# Nanobody variants against a bacterial cupin domain

The target is a bacterial (S)-ureidoglycine aminohydrolase cupin domain-containing protein.

Target sequence: MSDVKVQNQPSENELDSLGAFQWPIWEKEASSFPWHYDTEEVCYLLEGKVTVHANGKTFEFGKGDLVTFPQGMSCEWVIHHPVKKHYLFR

Starting nanobody, numbered sequentially along the chain: QVQLVETGGGLVQAGGSLRLSCATSGFLEDVAIMGWYRQAPGKERELVASIISSGLTYYADSVKGRFTISRDNAKNTISLEMNSLKPDDTAVYYCNINRYDDYGKHNWGQGTQVTVSS

Predicted structure:
């Protein structure tokens, strides 16, 4: 079981090879909510400032970050600035 | 609540083929991501294949070249064509969809059993 993986500002080549810009878009205003990942999610943030609390740890990320949330993880999302992101469940 | 009904499973000899089908209760045009997952006894559910609204597909390495995911928007169905089946493909197969307005919520049906004998 992996933790949340945050890649700060990955290259456009890496994002293109993943197909990230073709993934559907999700938007969410500033808010906080619990979440559980039945499946892994990988996402690329176009906008936002987020804190995720999971596994007794805190993960921060925002615009330009590629983030992977492992299958089976329970967490709390705290959105400080509205999120717009590409996402895929895999 | 979206309803998902998987069919097409069964017993097949190694090297054989099966076609799984998933009937959905809503229009596929509103669906952002469609996928097939599988779960073998004592293991976690794993993604097998997915297709997104643009038509881009993703396959697990273990099934690449053998499995094909497709959709039929007119029939509101998602299919998985499974060729060159191996005993390691034995699992319960589940379909899942994710709509644009229901980010990340997964509703799992009963699944359909696939058993591959050697």
């Amino acid at each position: 079981m992996s933790d949340v993986k945050v890649q700060n500002q990955p290259s456009e080549n890496e994002l293109d090879s993943l197909g990230a810009f073709q993934w559907p878009i999700w938007e969410k205003e500033a808010s906080s909510f619990p979440w559980h990942y039945d499946t892994e999610e990988v996402c690329y943030l176009l906008e936002g400032k987020v804190t995720v609390h999971a596994n007794g740890k805190t993960f921060e990320f925002g615009k330009g970050d590629l983030v992977t949330f492992p299958q089976g993880m329970s967490c709390e999302w705290v959105i400080h600035h509205p999120v717009k992101k590409h996402y895929l469940f895999r | 609540q979206v309803q998902l009904v998987e069919t097409g499973g069964g017993l097949v000899q190694a090297g054989g083929s099966l076609r799984l089908s998933c009937a959905t209760s809503g229009f596929l045009e509103d669906v952002a991501i469609m996928g097939w997952y599988r779960q073998a006894p004592g293991k976690e559910r794993e993604l097998v294949a997915s297709i997104i609204s643009s038509g881009l597909t993703y396959y697990a390495d273990s099934v690449k070249g053998r499995f094909t995911i497709s959709r039929d928007n007119a029939k509101n169905t998602i299919s998985l064509e499974m060729n060159s089946l191996k005993p390691d493909d034995t699992a319960v197969y589940y379909c899942n969809i994710n709509r644009y307005d229901d980010y990340g919520k997964h509703n799992w049906g009963q699944g359909t059993q696939v058993t591959v004998s050697s």

All structures and effects on binding described here are computed predictions, not measurements.

## CDR1 and CDR2 near target Q22 and P24

The first variant carries A32->R in the binder's CDR1, where the alanine methyl group rests against target P24. It ranks worse than the starting design, which remains the running best. No reliable bound arrangement is predicted, so the arginine's contacts cannot be assigned. A long, charged side chain is probably a poor substitute in a close, nonpolar contact with a proline ring.

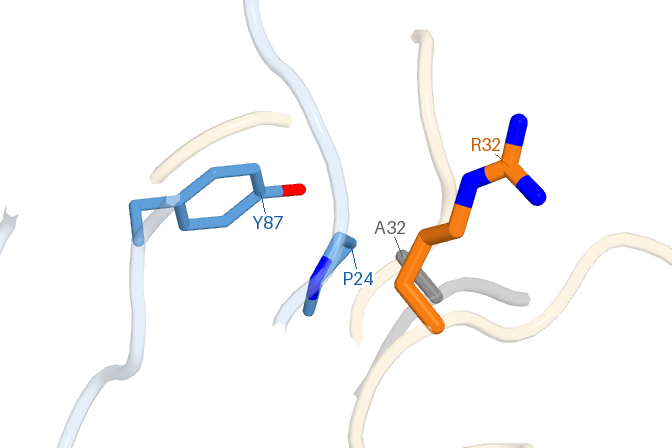
A32->R is shown near target P24 and Y87, with the old side chain in gray, the new one in orange and target residues in blue. The close-ups each come from a single predicted structure, whose polar contacts are dashed; the discussion ignores those that don't recur across predictions.

The change S54->G removes a CDR2 side chain that only grazes target Q22. The calculation strongly favors this variant, and it becomes the running best. G54 has no persistent contact with the target, but binder I33 now also reaches target F89. Glycine allows backbone conformations that are difficult for other residues, so the benefit may come from a loop that lets the binder seat more closely.

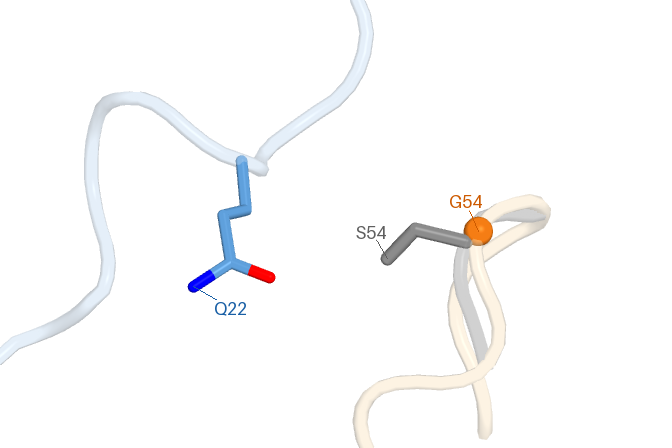
S54->G is shown beside target Q22.

With G54 in place, I33->F enlarges a CDR1 residue that lies against target P24, Y87, L88 and F89. The variant is expected to be a much weaker binder and is set aside. The prediction does not settle on a dependable complex. Although phenylalanine is hydrophobic like its surroundings, its broad, rigid ring likely does not fit the space that isoleucine fills.

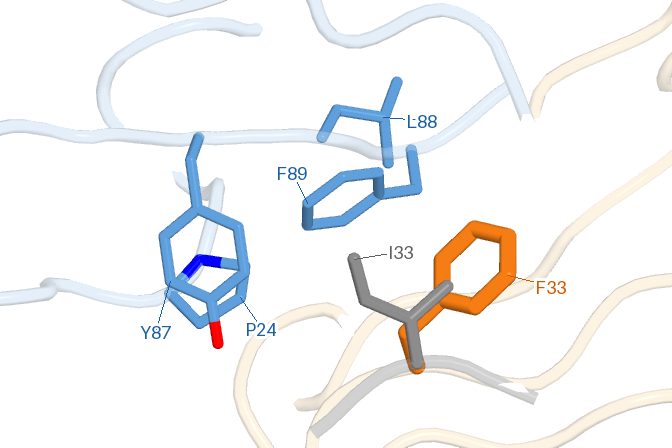
I33->F is shown among target P24, Y87, L88 and F89.

## The target's aromatic surface and the adjoining loop

Binder Y103, in CDR3, packs against target W26, W35, E41, K85, Y87 and F89, and forms hydrogen bonds with E41 and K85. The change Y103->F deletes only its hydroxyl group. This variant ranks far worse than the running best, and its placement on the target is uncertain. Because the ring is retained, the result points to the hydroxyl as a key feature. Without it, the target's charged E41 and K85 would presumably be left facing a nonpolar ring with no hydrogen bond to offer.

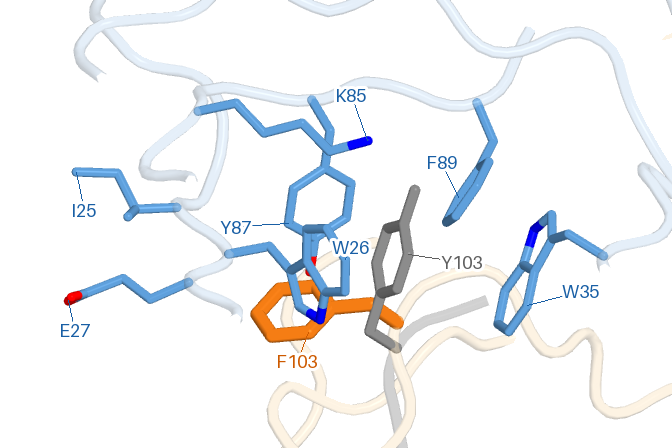
Y103->F, with the variant laid onto the earlier design's pose, is shown near target W26, W35, K85, Y87 and F89.

In A32->V, the binder alanine that touches target P24 gains a branch next to the backbone. The calculation strongly disfavors the change, and alanine stays. V32 still meets P24, but binder Y58 loses a hydrogen bond to target W23 and its packing against target L88, both present in the running best. Even this modest extra bulk may displace the binder enough to break contacts elsewhere.

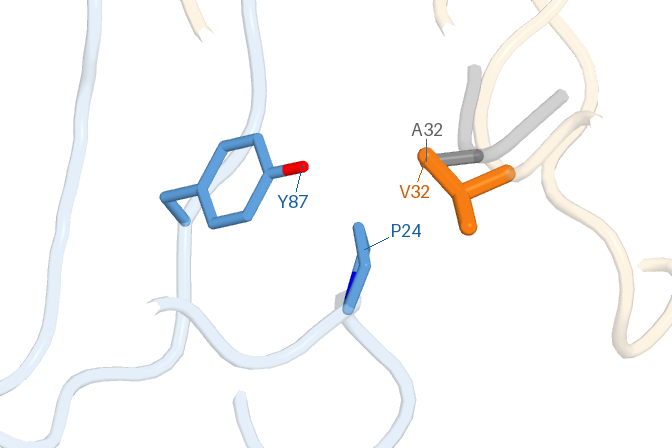
A32->V is shown beside target P24 and Y87.

The change I52->V shortens by one carbon a CDR2 side chain that leans on target Q22. The variant ranks better and takes over as the running best. V52 makes only glancing contact with target Q22, W23, P24 and L88. The contacts do not explain the gain, though a more compact hydrophobic residue may relieve crowding.

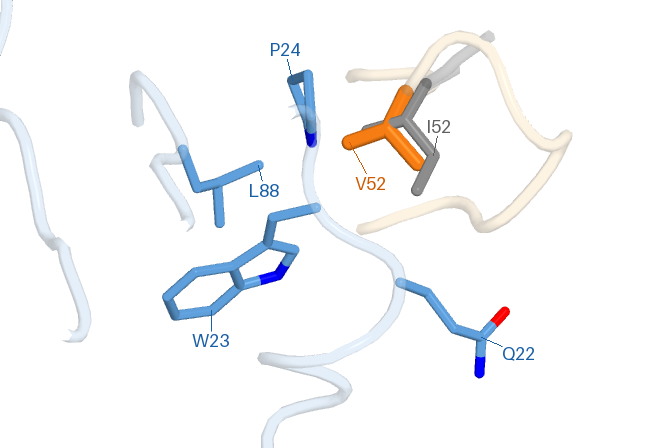
I52->V is shown near target Q22, W23, P24 and L88.

Binder N98, in CDR3, sits against target F89; its hydrogen bond to target Y87 in the starting design is absent from the running best. N98->V exchanges its amide for a nonpolar group of similar size. This variant is expected to be a stronger binder, so V98 is carried forward with G54 and V52. Valine keeps the F89 contact, binder Y100 now packs against target P24, and framework R45 regains a backbone hydrogen bond to target Q71. A hydrocarbon side chain probably suits the phenyl ring better than an amide, which is costly to shield from water without a polar partner.

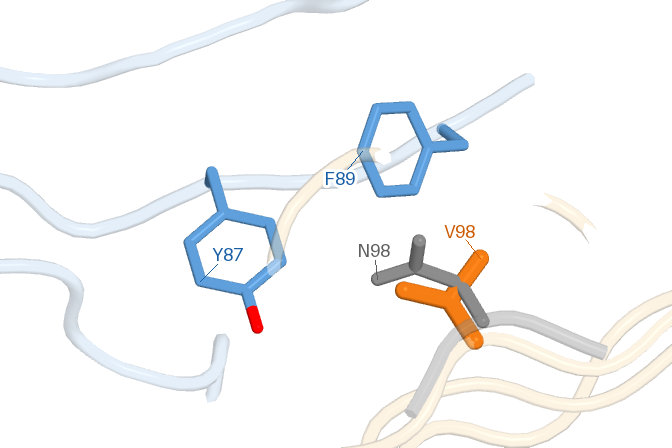
N98->V is shown beside target Y87 and F89.

I33->L keeps the size of the binder residue touching target P24, Y87, L88 and F89, but moves its branch point outward. The variant is disfavored by the calculation, and isoleucine is retained. L33 touches the same target residues, and binder V52 comes into firmer contact with target W23, but binder R45 loses a salt bridge with target D38. Together with the phenylalanine result, this suggests that the site is selective for shape as well as hydrophobicity.

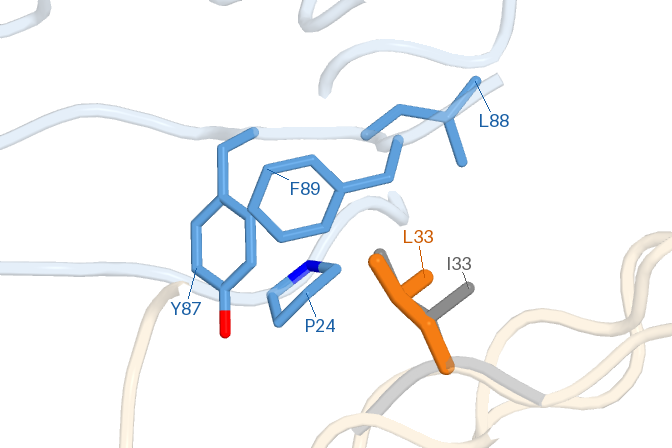
I33->L is shown among target P24, Y87, L88 and F89.

## CDR2 and the target segment from G19 to P24

V52->D places a carboxylate where the binder's valine lightly brushes target Q22, W23, P24 and L88. It ranks far below the running best, with no well-defined binding mode. The likely cost is that of partly burying a negative charge among neighbors that offer no positive one. A position with only light contacts can thus still restrict which chemistry is tolerated.

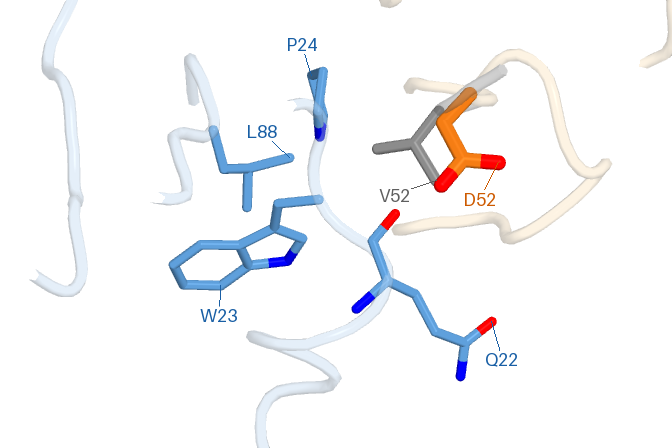
V52->D, with the variant laid onto the earlier design's pose, is shown near target Q22, W23, P24 and L88.

Binder L56, also in CDR2, covers target G19 and Q22, and L56->K gives it a longer chain with a positive charge. A much weaker binder is predicted, and the change is dropped. K56 has no consistent contact with the target, and binder R45 loses its hydrogen bond to the backbone of target D38. Glycine leaves a shallow surface that leucine can lie against, whereas a polar side chain is probably better accommodated in water.

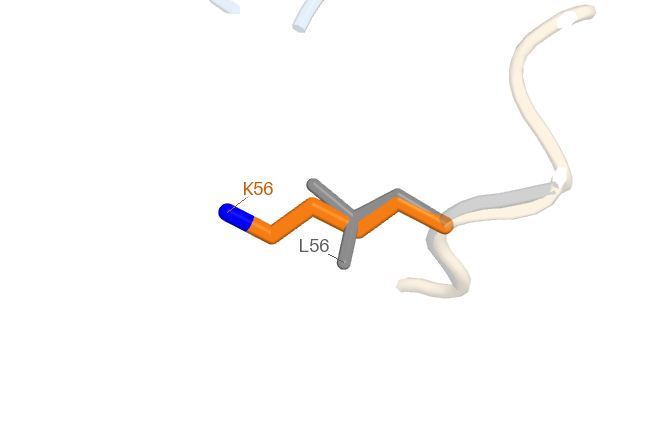
L56->K is shown with the old binder laid onto the new pose, where no target residue is close enough to be drawn.

## CDR3 and CDR1 around target W35, Y87 and P24

Y103->W substitutes a larger aromatic for the binder tyrosine that nestles among target W26, W35, Y87 and F89 and hydrogen-bonds to E41 and K85. The calculation strongly disfavors it, leaving the running best unchanged. W103 merely skims target P34 and W35. Binder R45 loses both its salt bridge and its hydrogen bond to the backbone of target D38, and binder L56 leaves target G19. The indole is likely too wide for the site, and its NH cannot reproduce a hydroxyl that both donates and accepts hydrogen bonds.

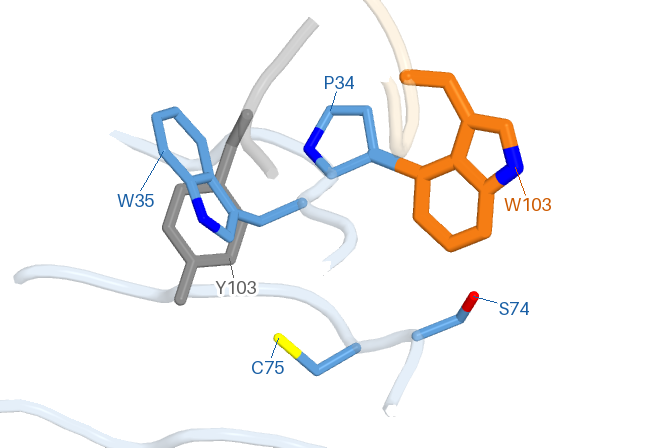
Y103->W, with the old binder laid onto the new pose, is shown near target P34, W35, S74 and C75.

A32->I puts a larger branched hydrocarbon in place of the binder methyl group on target P24. This variant ranks far worse, and no trustworthy complex emerges. Arginine, valine and isoleucine are all larger than alanine and all disfavored here, so limited room is the simplest common explanation.

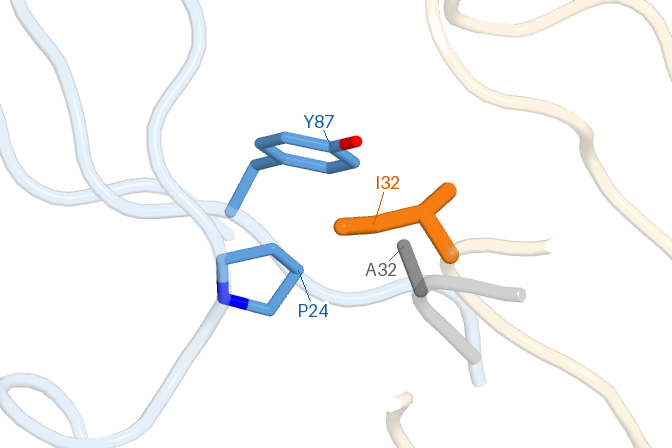
A32->I is shown beside target P24 and Y87.

With Y103->N, a short amide replaces the binder ring that contacts the target's aromatic residues and the hydroxyl that bonds to E41 and K85. The variant is expected to bind much more weakly, and its position on the target is unresolved. Asparagine can form hydrogen bonds, but it is probably too short to reach these partners and would leave the ring's space largely empty.

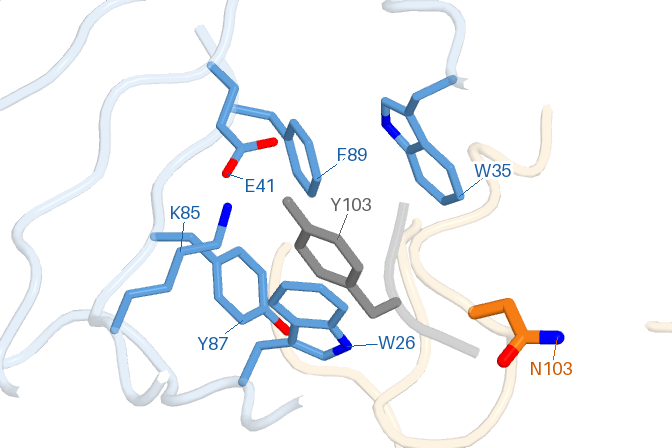
Y103->N, with the variant laid onto the earlier design's pose, is shown among target W26, W35, E41, K85, Y87 and F89.

The change Y100->V removes the CDR3 ring that rests on target P24. It ranks about level with the running best, which keeps its tyrosine. V100 makes no lasting contact with the target, and the backbone hydrogen bond between binder R45 and target Q71 disappears. Neither interaction appears to contribute much, perhaps because binder A32 and I33 already cover P24.

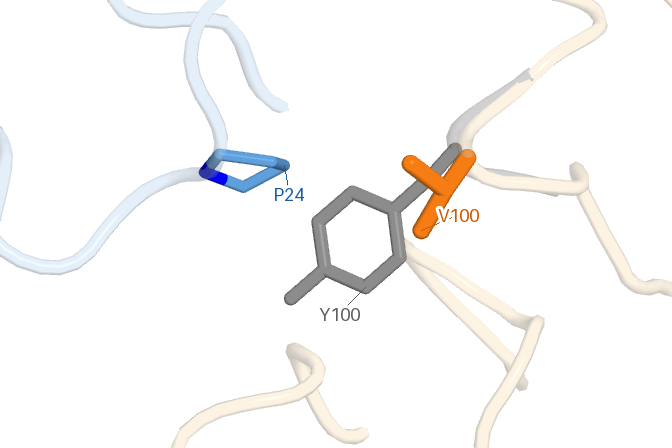
Y100->V is shown near target P24.

Y103->P introduces proline at the binder position that packs among target W26, W35, Y87 and F89 and bonds to E41 and K85. The variant is strongly disfavored and yields no convincing bound structure. Like the other replacements here, proline cannot hold a hydroxyl at the end of an aromatic ring. Its constrained backbone may also distort CDR3.

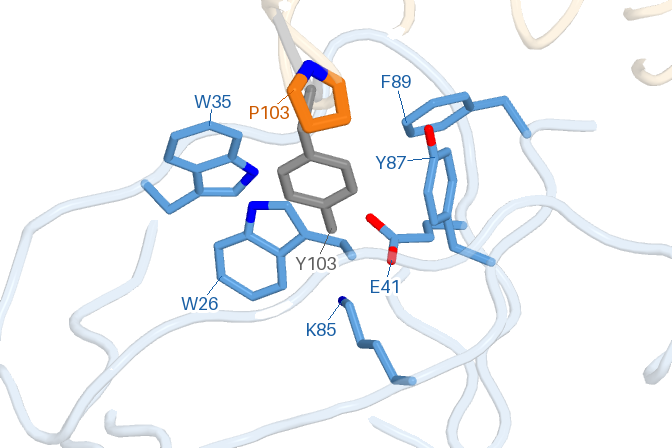
Y103->P, with the variant laid onto the earlier design's pose, is shown among target W26, W35, E41, K85, Y87 and F89.

## Contacts at target D38, T39 and G19

Binder H106, in CDR3, lies against target D38, T39 and F89 and forms a hydrogen bond with T39. H106->S reduces it to a small polar side chain. The variant ranks much worse, so histidine stays. The prediction is too uncertain to assign new contacts. Serine probably lacks both the reach for the hydrogen bond and the flat surface that imidazole offers for packing.

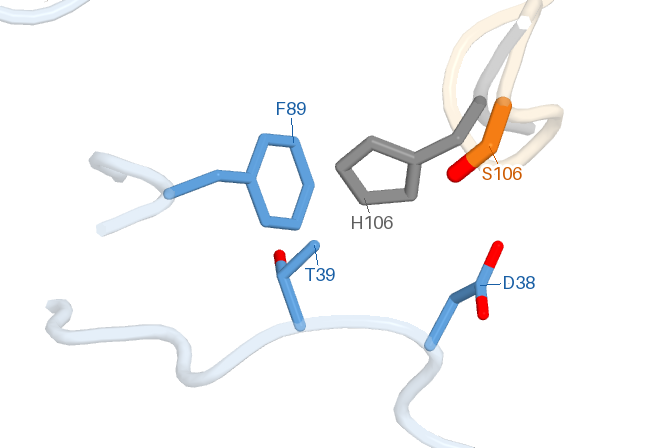
H106->S, with the variant laid onto the earlier design's pose, is shown near target D38, T39 and F89.

L56->H exchanges the binder leucine over target G19 and Q22 for a polar ring. The calculation places this variant far below the running best. The binder shifts on the target, H56 finds no stable partner, and binder R45 loses its salt bridge and hydrogen bond with target D38 as well as its bond to target Q71. As with lysine, giving up the nonpolar contact seems to unsettle the wider interface.

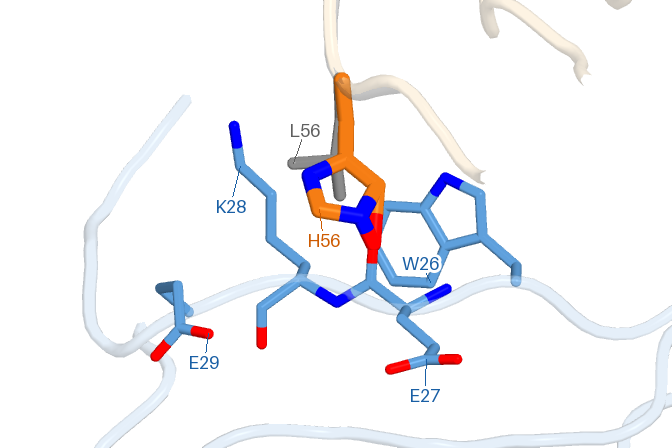
L56->H, with the old binder laid onto the new pose, is shown near target W26, E27, K28 and E29.

## The resulting complex

The overall best design combines I52->V, S54->G and N98->V. It ranks far better than the starting nanobody, and its interface is predicted with confidence.

Final sequence: QVQLVETGGGLVQAGGSLRLSCATSGFLEDVAIMGWYRQAPGKERELVASIVSGGLTYYADSVKGRFTISRDNAKNTISLEMNSLKPDDTAVYYCNIVRYDDYGKHNWGQGTQVTVSS

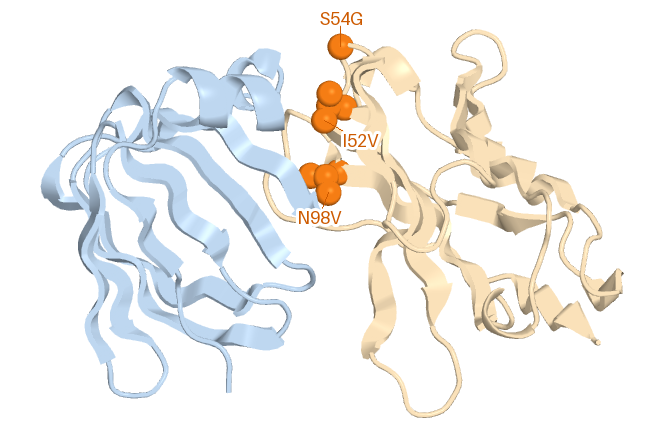
The whole final complex is shown with the target in pale blue, the binder in pale orange and the side chains that differ from the start as orange spheres.

## What the target asks of a binder

The predictions favor tyrosine at binder position 103, with its ring among target W26, W35, Y87 and F89 and its hydroxyl bonded to E41 and K85. Every replacement tried is strongly disfavored, even phenylalanine. Histidine at binder position 106 provides a similar pairing of packing and hydrogen bonding at target D38, T39 and F89. Framework residues E44, R45, Y37, L47 and W108, along with Y58 in CDR2, also contact the target in the model, but none is varied, so their importance is untested.

Across the rest of the interface, the predictions favor closely fitted nonpolar side chains on the binder: alanine at 32 against target P24, isoleucine at 33 against P24 and Y87 to F89, valine at 98 against F89, and leucine at 56 over G19 and Q22. In CDR2, valine at 52 and glycine at 54 are preferred despite making little or no direct contact, while position 100 tolerates the loss of its ring. The calculations argue against added bulk at 32, a larger or differently branched residue at 33, a negative charge at 52, polar or charged residues at 56, and shrinking 106 to serine.